Round-by-round substitutions in a helical minibinder against the pilus protein PilZ

The surface of the type IV pilus assembly protein PilZ (from Psychromonas) that this binder covers is a largely nonpolar patch of β-strands, edged by loops that carry charged and aromatic side chains. The binder is a minibinder of 93 residues whose helices lie across that patch. No binding was measured: the structures and the effects described here are both computed predictions.

Target sequence, PilZ: MIIGQDERRLFHRMAIESTVKIILNEQEYQGICKDLSSTGMSVRLTDNIVQHGDKIEIKLGEEGSRFPPFSANATVVRMSEHDDHYMAALELTAVT

Starting binder sequence: SLEEMEDRMYEKLLELKARDPWFALAMYVAVQEVLLAARKMRKSSPKKREKLRKRYIKQMRKLVESVRKFFPGKSADIDKLENMMLEYLRSVQ

This is the structural model for those sequences.
């Protein structure tokens, strides 16, 4: 067990694989939410479309679902570059 | 019907969203996973469906346990939605 992840385990991260839409400056981008916690979420992106400090809107929910998508405002608190993708750490600020 | 059960779960999620949006988001994700599981079950053969039902109920309970640890003090609302999700998965034909 890796000790360096204790804070995330104390807050119980839900590992998920859900499509999310990111809306920035009236542009829509698609990502994959990889986990969710009370402090935020992590989103995998194919392109470097957001930066630390960006204020965005997110939408979770499948297209064509009988349930309306869950919408929220978020701030990008961290971007990490990986070999073939980016990971954005988001802090959810308000449900819309 | 399954549609009526979905509507009741959605109504509960709207109630939670008004009171505790972060908690509602966590439960929304859990309900969405159950709806996806039901779609997969309906596409399977009747024999395979019963194996999938048991598997998805177990997975749903594990996800709900994570929510329960993350949101102490929300047990009554969690229990209600868990029971709705369980009834829903048991009703898929």
């Amino acid at each position: 067990m890796i000790i360096g992840q204790d804070e995330r385990r104390l807050f119980h991260r839900m590992a998920i694989e859900s499509t999310v839409k990111i809306i920035l400056n009236e542009q829509e981008y698609q990502g994959i939410c990889k986990d969710l916690s009370s402090t935020g979420m992590s989103v995998r992106l194919t392109d470097n479309i957001v930066q630390h400090g960006d204020k965005i809107e997110i939408k979770l929910g499948e297209e064509g679902s009988r349930f309306p998508p869950f919408s929220a405002n978020a701030t990008v608190v961290r971007m990490s570059e990986h070999d073939d993708h980016y990971m954005a750490a988001l802090e959810l600020t308000a449900v819309t | 019907s399954l549609e009526e059960m979905e509507d009741r779960m959605y109504e509960k999620l709207l109630e939670l969203k008004a009171r505790d949006p972060w908690f509602a988001l966590a439960m929304y994700v859990a309900v969405q996973e159950v709806l996806l599981a039901a779609r997969k079950m309906r596409k399977s053969s009747p024999k395979k469906r019963e194996k999938l039902r048991k598997r998805y109920i177990k997975q749903m309970r594990k996800l709900v346990e994570s929510v329960r640890k993350f949101f102490p003090g929300k047990s009554a609302d969690i229990d209600k939605l868990e029971n709705m999700m369980l009834e829903y998965l048991r009703s898929v034909q």

On the target, the strands contribute L36, L60, F70, L92, A94 and V95, with S18 and T93 among them. One loop supplies H12 to E17, another S37 and S38, and a third G61, E62, S65, R66, F67, P68 and P69. In the starting design, helix 1 of the binder sets E3, E6 and D7 near the target's R66, and Y10 against its F67 and P68. Helix 2 crosses the strands with W22, L25 and Y28, while helix 3 reaches the target's M14 and H12 through L63 and F70. Each round below is compared with the incumbent, the best design so far.

1. The first round makes the substitution F71→Y, in a loop of the binder. Note re F71→Y: it is predicted to leave affinity for the target about as it is, so the starting design remains the incumbent. F71 has no lasting contact with the target, and Y71 only grazes the target's S38. The added hydroxyl changes little, presumably because the side chain sits at the margin of the interface.

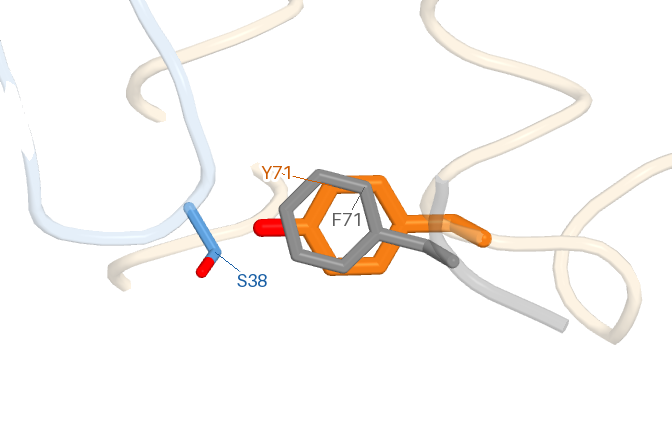
F71→Y in close-up, with the old side chain gray, the new one orange and the target's S38 blue. The close-ups each come from a single predicted structure, whose polar contacts are dashed; the text follows the consensus of the predictions, so the two can differ.

2. The second round makes L14→M, in helix 1. The interaction between the target and the L14→M variant is, by prediction, essentially unaffected, and the incumbent stands. L14 makes no consistent contact with the target; M14 touches the target's F70 only lightly. Elsewhere, the binder's R39 now also rests against the target's E62. Leucine and methionine are both nonpolar and similar in size, which probably explains the small effect.

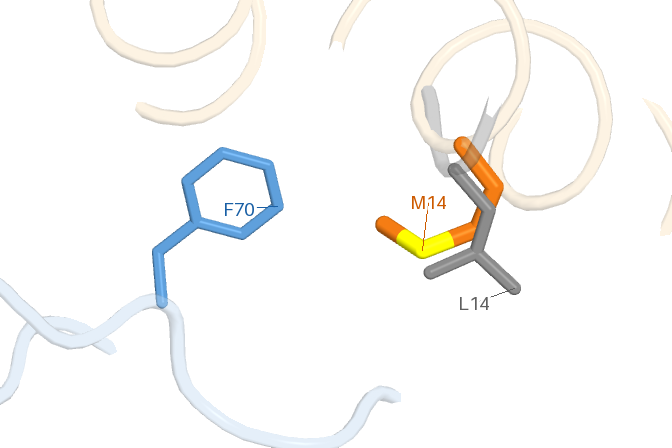
L14→M in close-up, with the target's F70.

3. This round makes A26→L, in helix 2, above the strands. The affinity conferred by A26→L is predicted to exceed that of the incumbent, and the variant becomes the new incumbent. A26 makes only slight contact with the target's M14 and L36, whereas L26 sits firmly against L36. Its neighbor L25 also gains the target's L60 and V95, and Y28 gains G61, although K17 gives up V95. The likely reason is that leucine offers more nonpolar surface than alanine to a nonpolar part of the target.

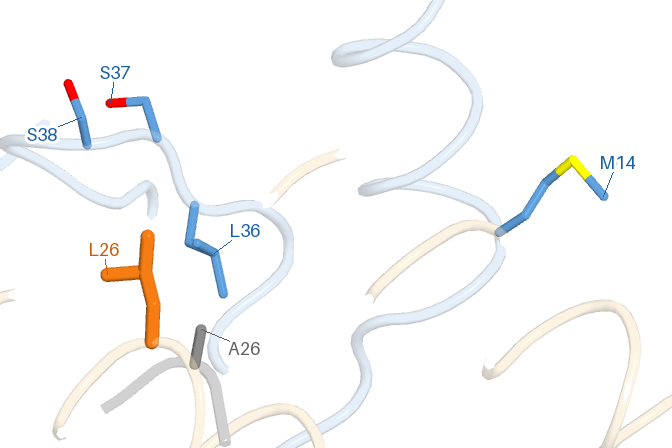
A26→L in close-up, with the target's M14, L36, S37 and S38.

4. The next substitution is W22→F, near the start of helix 2. The W22→F variant looks like a better binder than the incumbent in the prediction, and it is carried forward. W22 lies against the target's S38, T39 and L92. F22 keeps S38 and L92, leaves T39, and adds A94 and V95. Around it, the binder's A24 gains the target's F70, L25 gains L36, and L26 gains S37. The smaller aromatic ring plausibly fits this stretch of strand better than the bulkier indole.

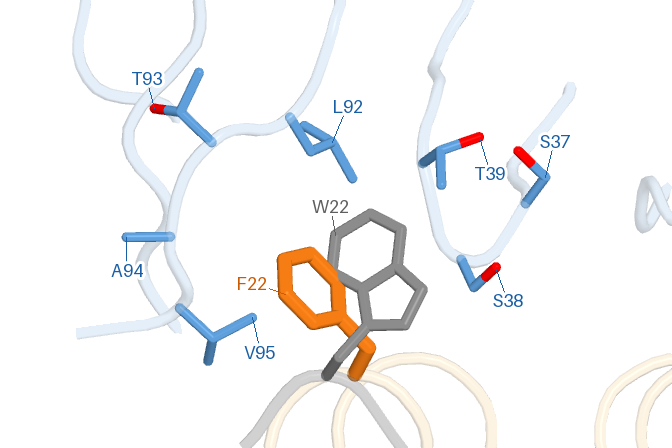
W22→F in close-up, with the target's S37, S38, T39, L92, T93, A94 and V95.

5. Two substitutions in helix 2 are made together, P21→K + R39→N. The pair is predicted to make binding much weaker, and the incumbent is kept. In the incumbent, P21 rests on the target's V95, and R39 forms a salt bridge with the target's E62. The variant has no dependable predicted placement on the target, so its new contacts cannot be read. Lysine brings charge to a nonpolar contact and asparagine cannot form the salt bridge; either change, or both, may be responsible.

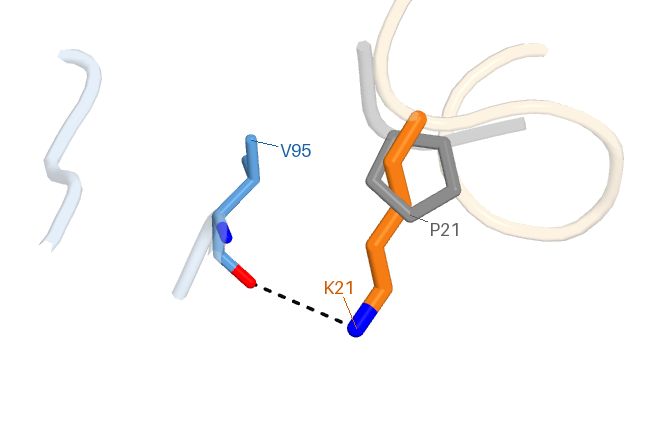
P21→K in close-up, with the target's V95.

6. This round makes Y28→S, in the middle of helix 2. Note re Y28→S: it is predicted to weaken affinity for the target severely, and the incumbent is unchanged. The side chain of Y28 hydrogen-bonds to the backbone of the target's L60 and P68, and its ring lies against L60, G61, P69 and F70. With S28, the prediction no longer settles on a trustworthy arrangement. Serine has a hydroxyl but no ring and far less bulk, so it probably cannot replace what tyrosine does here.

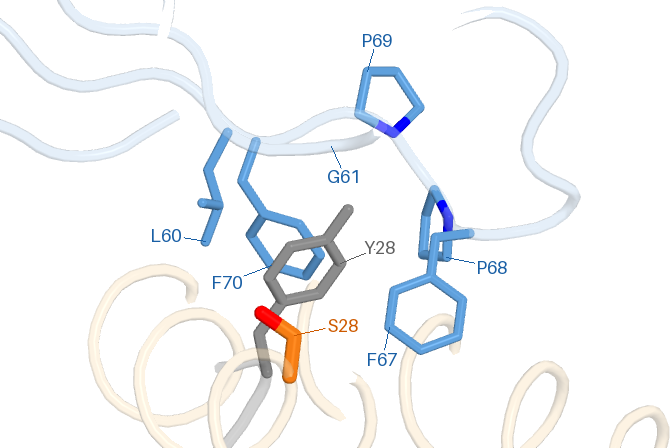
Y28→S in close-up, with the target's L60, G61, F67, P68, P69 and F70.

7. The substitution here is L25→K, also in helix 2. The interaction between the target and the L25→K variant is predicted to suffer greatly, and the incumbent stays. L25 is surrounded by nonpolar target residues, namely L36, L60, F70 and V95. For K25 the model offers no reliable bound arrangement, so no replacement contacts can be described. A charged side chain is likely to be poorly accommodated among such neighbors.

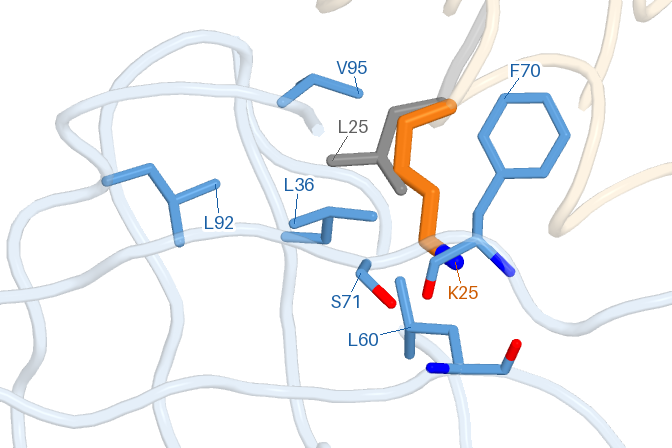
L25→K in close-up, with the variant laid onto the earlier design's pose and the target's L36, L60, F70, S71, L92 and V95 drawn.

8. Two adjacent positions in helix 2 change together, P21→W + F22→Y. The affinity conferred by this pair is predicted to trail that of the incumbent by a wide margin, and the pair is dropped. W21 exchanges the target's V95 for L92, T93 and A94. Y22 keeps S38 and adds S37, including a side-chain hydrogen bond to the backbone of S37, but leaves L92, A94 and V95. The binder as a whole moves on the surface: K17 loses its hydrogen bond to the backbone of the target's T96, L25 loses V95, and L26 loses M14. The added bulk and polarity may both disturb the fit, and the round does not separate them.

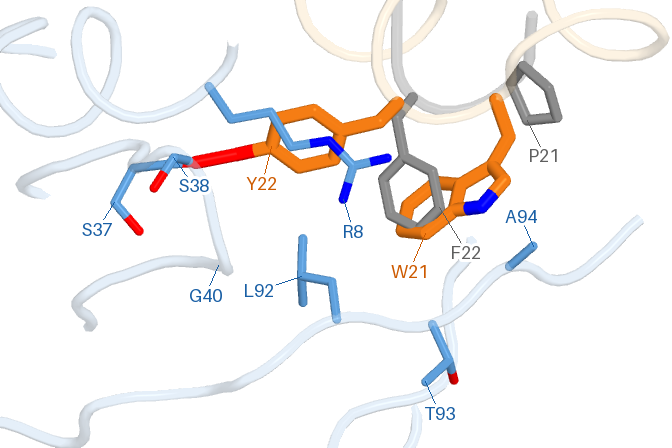
P21→W and F22→Y in close-up, with the target's R8, S37, S38, G40, L92, T93 and A94.

9. This round makes D7→M, in helix 1 beside the charged loop. The D7→M variant looks like a worse binder than the incumbent, again by prediction, and is not carried forward. D7 forms a salt bridge with the target's R66, while M7 has only passing contact with it. The loss spreads: E3 no longer touches R66, and E6 gives up both its salt bridge with R66 and its contact with the target's F67. The binder's L14 does gain F67. An uncharged methionine cannot pair with arginine, which probably accounts for the loss.

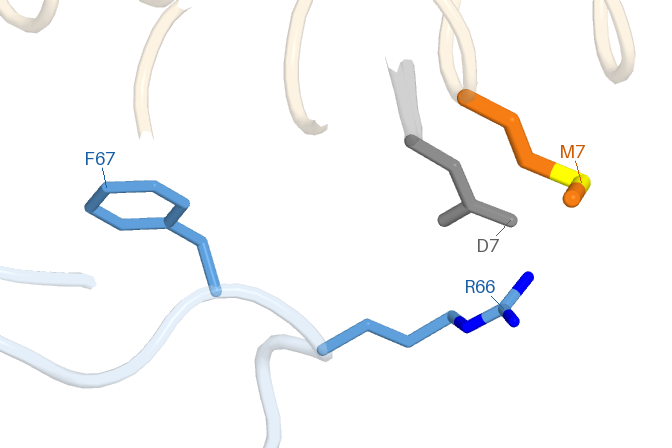
D7→M in close-up, with the target's R66 and F67.

10. Three substitutions come together, E6→Q + Y10→F in helix 1 and Y28→H in helix 2. The combination is predicted to make binding far weaker, and the incumbent holds. Before the change, E6 forms a salt bridge with the target's R66 and touches F67, Y10 lies on F67 and P68, and Y28 makes the hydrogen bonds and ring contacts described in round 6. Afterward, no bound arrangement is predicted with confidence. Removing the negative charge at position 6 may contribute, but the three effects cannot be told apart.

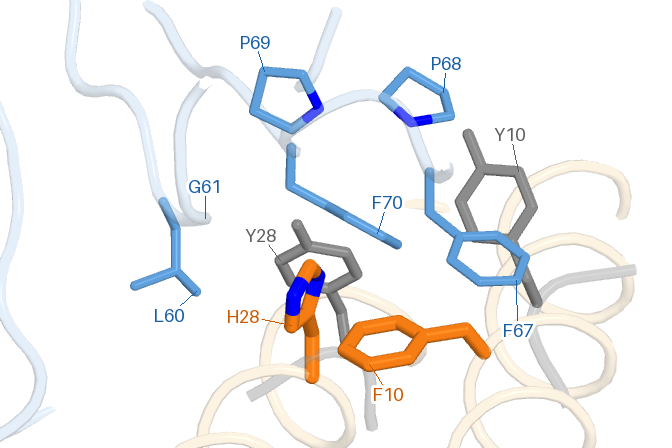
Y10→F and Y28→H in close-up, with the target's L60, G61, F67, P68, P69 and F70.

11. Position 28 in helix 2 changes again, now as Y28→W. Note re Y28→W: it is predicted to weaken affinity for the target, and the incumbent remains. W28 keeps the target's F70 and gains F67 and P68, but it loses L60, G61 and P69 along with both hydrogen bonds to the target's backbone. The binder's L13 and V31 gain F67, while E6 loses it; K17 loses its hydrogen bond to the backbone of T96, and L25 loses V95. An aromatic ring alone therefore seems not to be a full substitute for tyrosine.

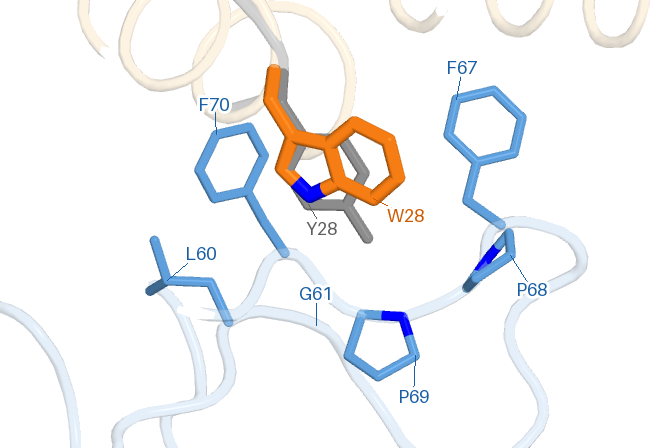
Y28→W in close-up, with the target's L60, G61, F67, P68, P69 and F70.

12. This round makes E6→S, in helix 1. The interaction between the target and the E6→S variant is predicted to suffer, so the incumbent is retained. E6 holds a salt bridge with the target's R66 and also rests against F67. S6 meets both residues only fleetingly. Serine is shorter and uncharged, so it cannot offer the arginine a salt bridge, the probable cause of the decline.

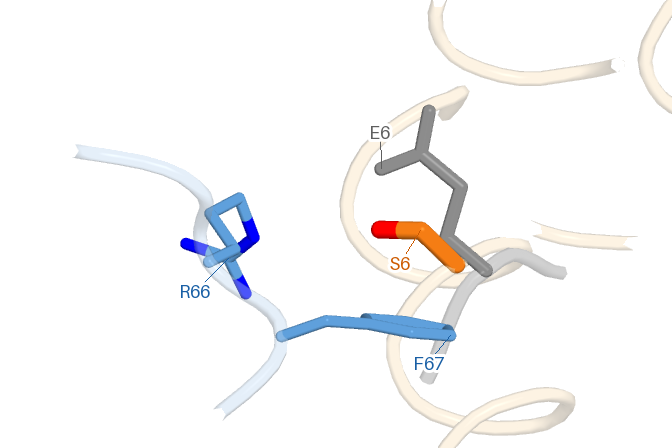
E6→S in close-up, with the target's R66 and F67.

13. Three substitutions are combined, A24→V in helix 2 and S66→R + K69→T in helix 3. The affinity conferred by the set is predicted to be about equal to that of the incumbent, which stays in place. V24 keeps the target's F70 and adds V95. The binder's R66 swaps the target's M14 for L10, and T69 loses the contact that K69 has with H12. The binder also resettles: K17 trades F70 for V95, P21 trades V95 for L92 and T93, and F22 loses L92. Gains and losses may simply offset one another, and no single substitution can be judged from this.

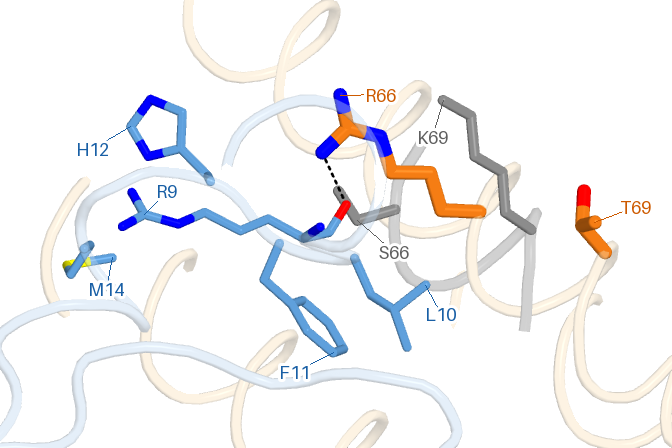
S66→R and K69→T in close-up, with the target's R9, L10, F11, H12 and M14.

14. Two substitutions in helix 2 are made together, A30→V + E33→Q. The double variant looks like a better binder than the incumbent in the prediction, and it becomes the new incumbent. A30 has no stable contact with the target, whereas V30 lies against the target's M14. E33 gives up its hydrogen bond to the target's S18, and Q33 only brushes E17 and S18. Some contacts also disappear: A24 with F70, L25 with L36, and L26 with M14. The new nonpolar contact of valine is a plausible source of the gain, though the share due to E33→Q is unknown.

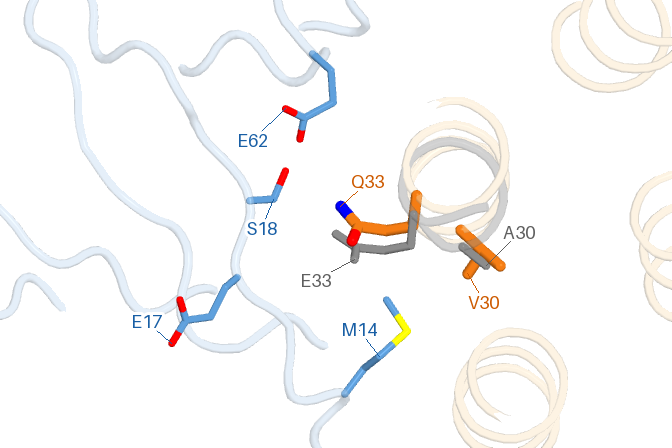
A30→V and E33→Q in close-up, with the target's M14, E17, S18 and E62.

15. L14→M, in helix 1, is made again, now on the improved background. By prediction it makes binding no different to any clear degree, and the incumbent is unchanged. L14 still has no settled contact with the target, while M14 now rests on the target's F70, and the binder's A24 regains F70 as well. The exchange of one nonpolar side chain for another of similar size again appears to be tolerated rather than beneficial.

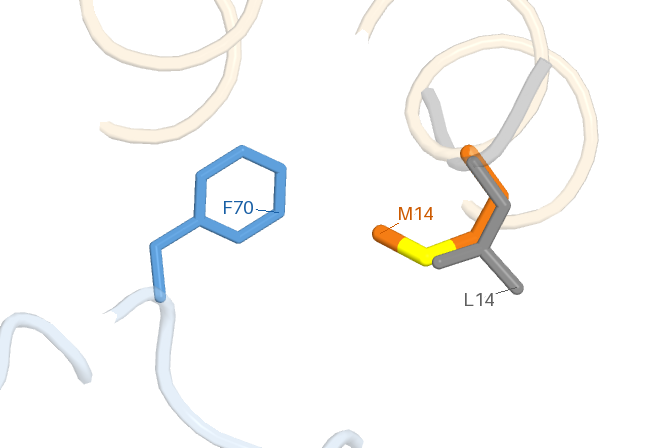
L14→M on the later incumbent in close-up, with the target's F70.

16. This round pairs Y10→Q in helix 1 with L35→M in helix 2. Note re Y10→Q + L35→M: together they are predicted to weaken affinity for the target severely, and the incumbent stays. Yet Q10 still touches the target's F67 and P68, as Y10 does, and M35 still touches F67, as L35 does. The binder's M9 and L13 even gain F67, and F22 gains S38. The contacts do not explain the size of this drop, and the two substitutions are not separated.

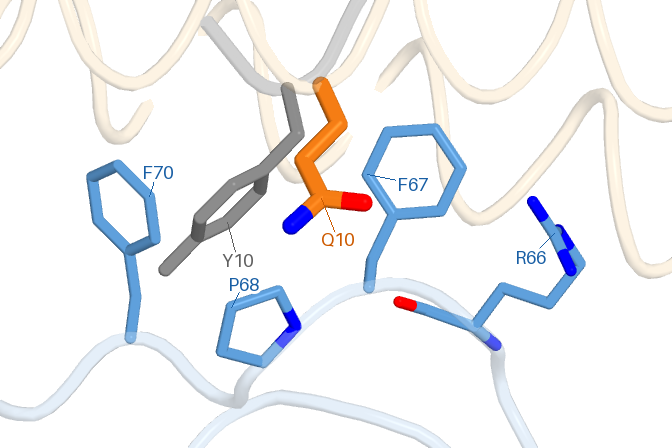
Y10→Q in close-up, with the target's R66, F67, P68 and F70.

17. Three substitutions are made at once, E6→Y in helix 1 and L26→W + V30→D in helix 2. The interaction between the target and this triple variant is predicted to suffer greatly, and the incumbent is kept. E6 pairs with the target's R66 and touches F67, L26 covers L36 and S37, and V30 meets M14. No credible placement of the variant emerges, so the new side chains cannot be assigned contacts. Aspartate puts a charge where valine made a nonpolar contact, one possible cause among three.

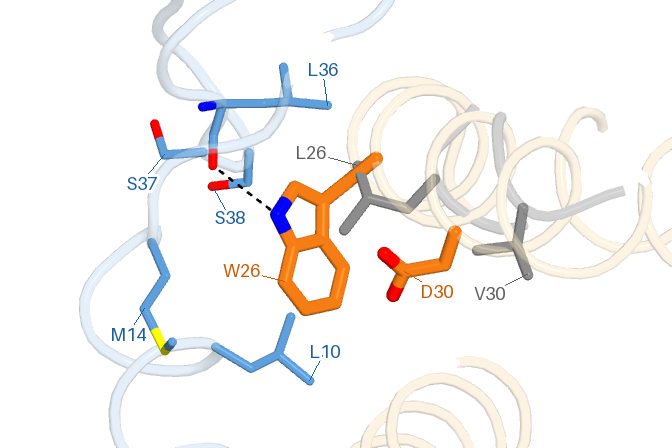
L26→W and V30→D in close-up, with the target's L10, M14, L36, S37 and S38.

18. Three substitutions are combined, L14→M in helix 1 and Q59→R + F70→I in helix 3. The affinity conferred by the combination is predicted to exceed that of the incumbent, and it is carried forward. M14 rests on the target's F70, as in round 15, and position 59 has no steady contact before or after. I70 keeps the target's H12, R13 and S37 and adds M14 and S38. Nearby, L63 gains the target's I16, and K69 gains H12. Since L14→M alone made no clear difference on this same background, the gain probably involves the other changes; the compact, nonpolar isoleucine is a candidate, but F70→I is never tested alone.

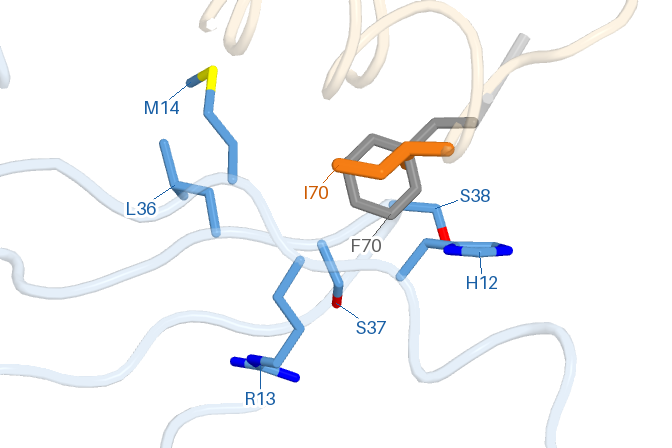
F70→I in close-up, with the target's H12, R13, M14, L36, S37 and S38.

The design from round 18 is the overall best, and it is predicted to be far better than the starting design. It carries L14→M, W22→F, A26→L, A30→V, E33→Q, Q59→R and F70→I.

Final binder sequence: SLEEMEDRMYEKLMELKARDPFFALLMYVVVQQVLLAARKMRKSSPKKREKLRKRYIKRMRKLVESVRKIFPGKSADIDKLENMMLEYLRSVQ

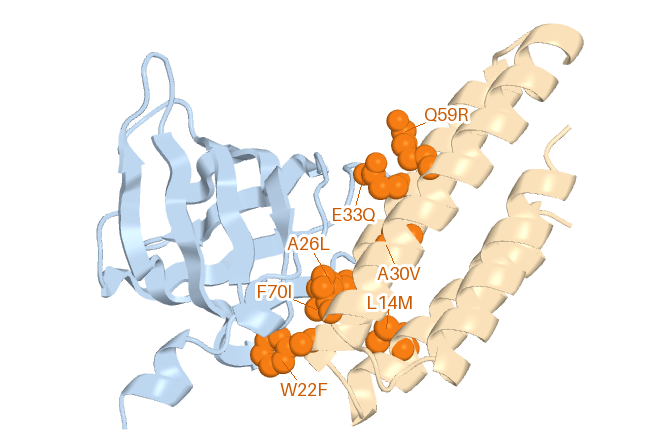
The whole final complex, with the target pale blue, the binder pale orange and the side chains that differ from the start shown as orange spheres.

What this target wants from a binder, as far as the predictions show, is a nonpolar helix across its strands and negative charge beside its R66. Helix 2 carries the center. Position 25 favors leucine, facing the target's L60 and V95, and lysine there is strongly disfavored. Position 26 favors leucine over alanine, and position 22 favors phenylalanine over tryptophan. Position 28 favors tyrosine, which combines a ring with hydrogen bonds to the target's backbone; neither serine nor tryptophan replaces it.

In helix 1, positions 6 and 7 favor the acids already present, glutamate and aspartate, since losing either one weakens predicted binding. Positions 14 and 71 are more forgiving of the conservative changes tried.

Other preferences are less certain because the substitutions came in groups. Valine at 30 and isoleucine at 70 belong to improved combinations, which suggests that modest nonpolar side chains suit the region around the target's M14. Proline at 21 and tyrosine at 10 are best left alone for now, as every combination that changed them fared much worse.

The predictions therefore advise against placing charge over the nonpolar strands, removing acids near the target's R66, or assuming that a larger side chain always fills the surface better. They also favor testing grouped substitutions singly before any one of them is trusted.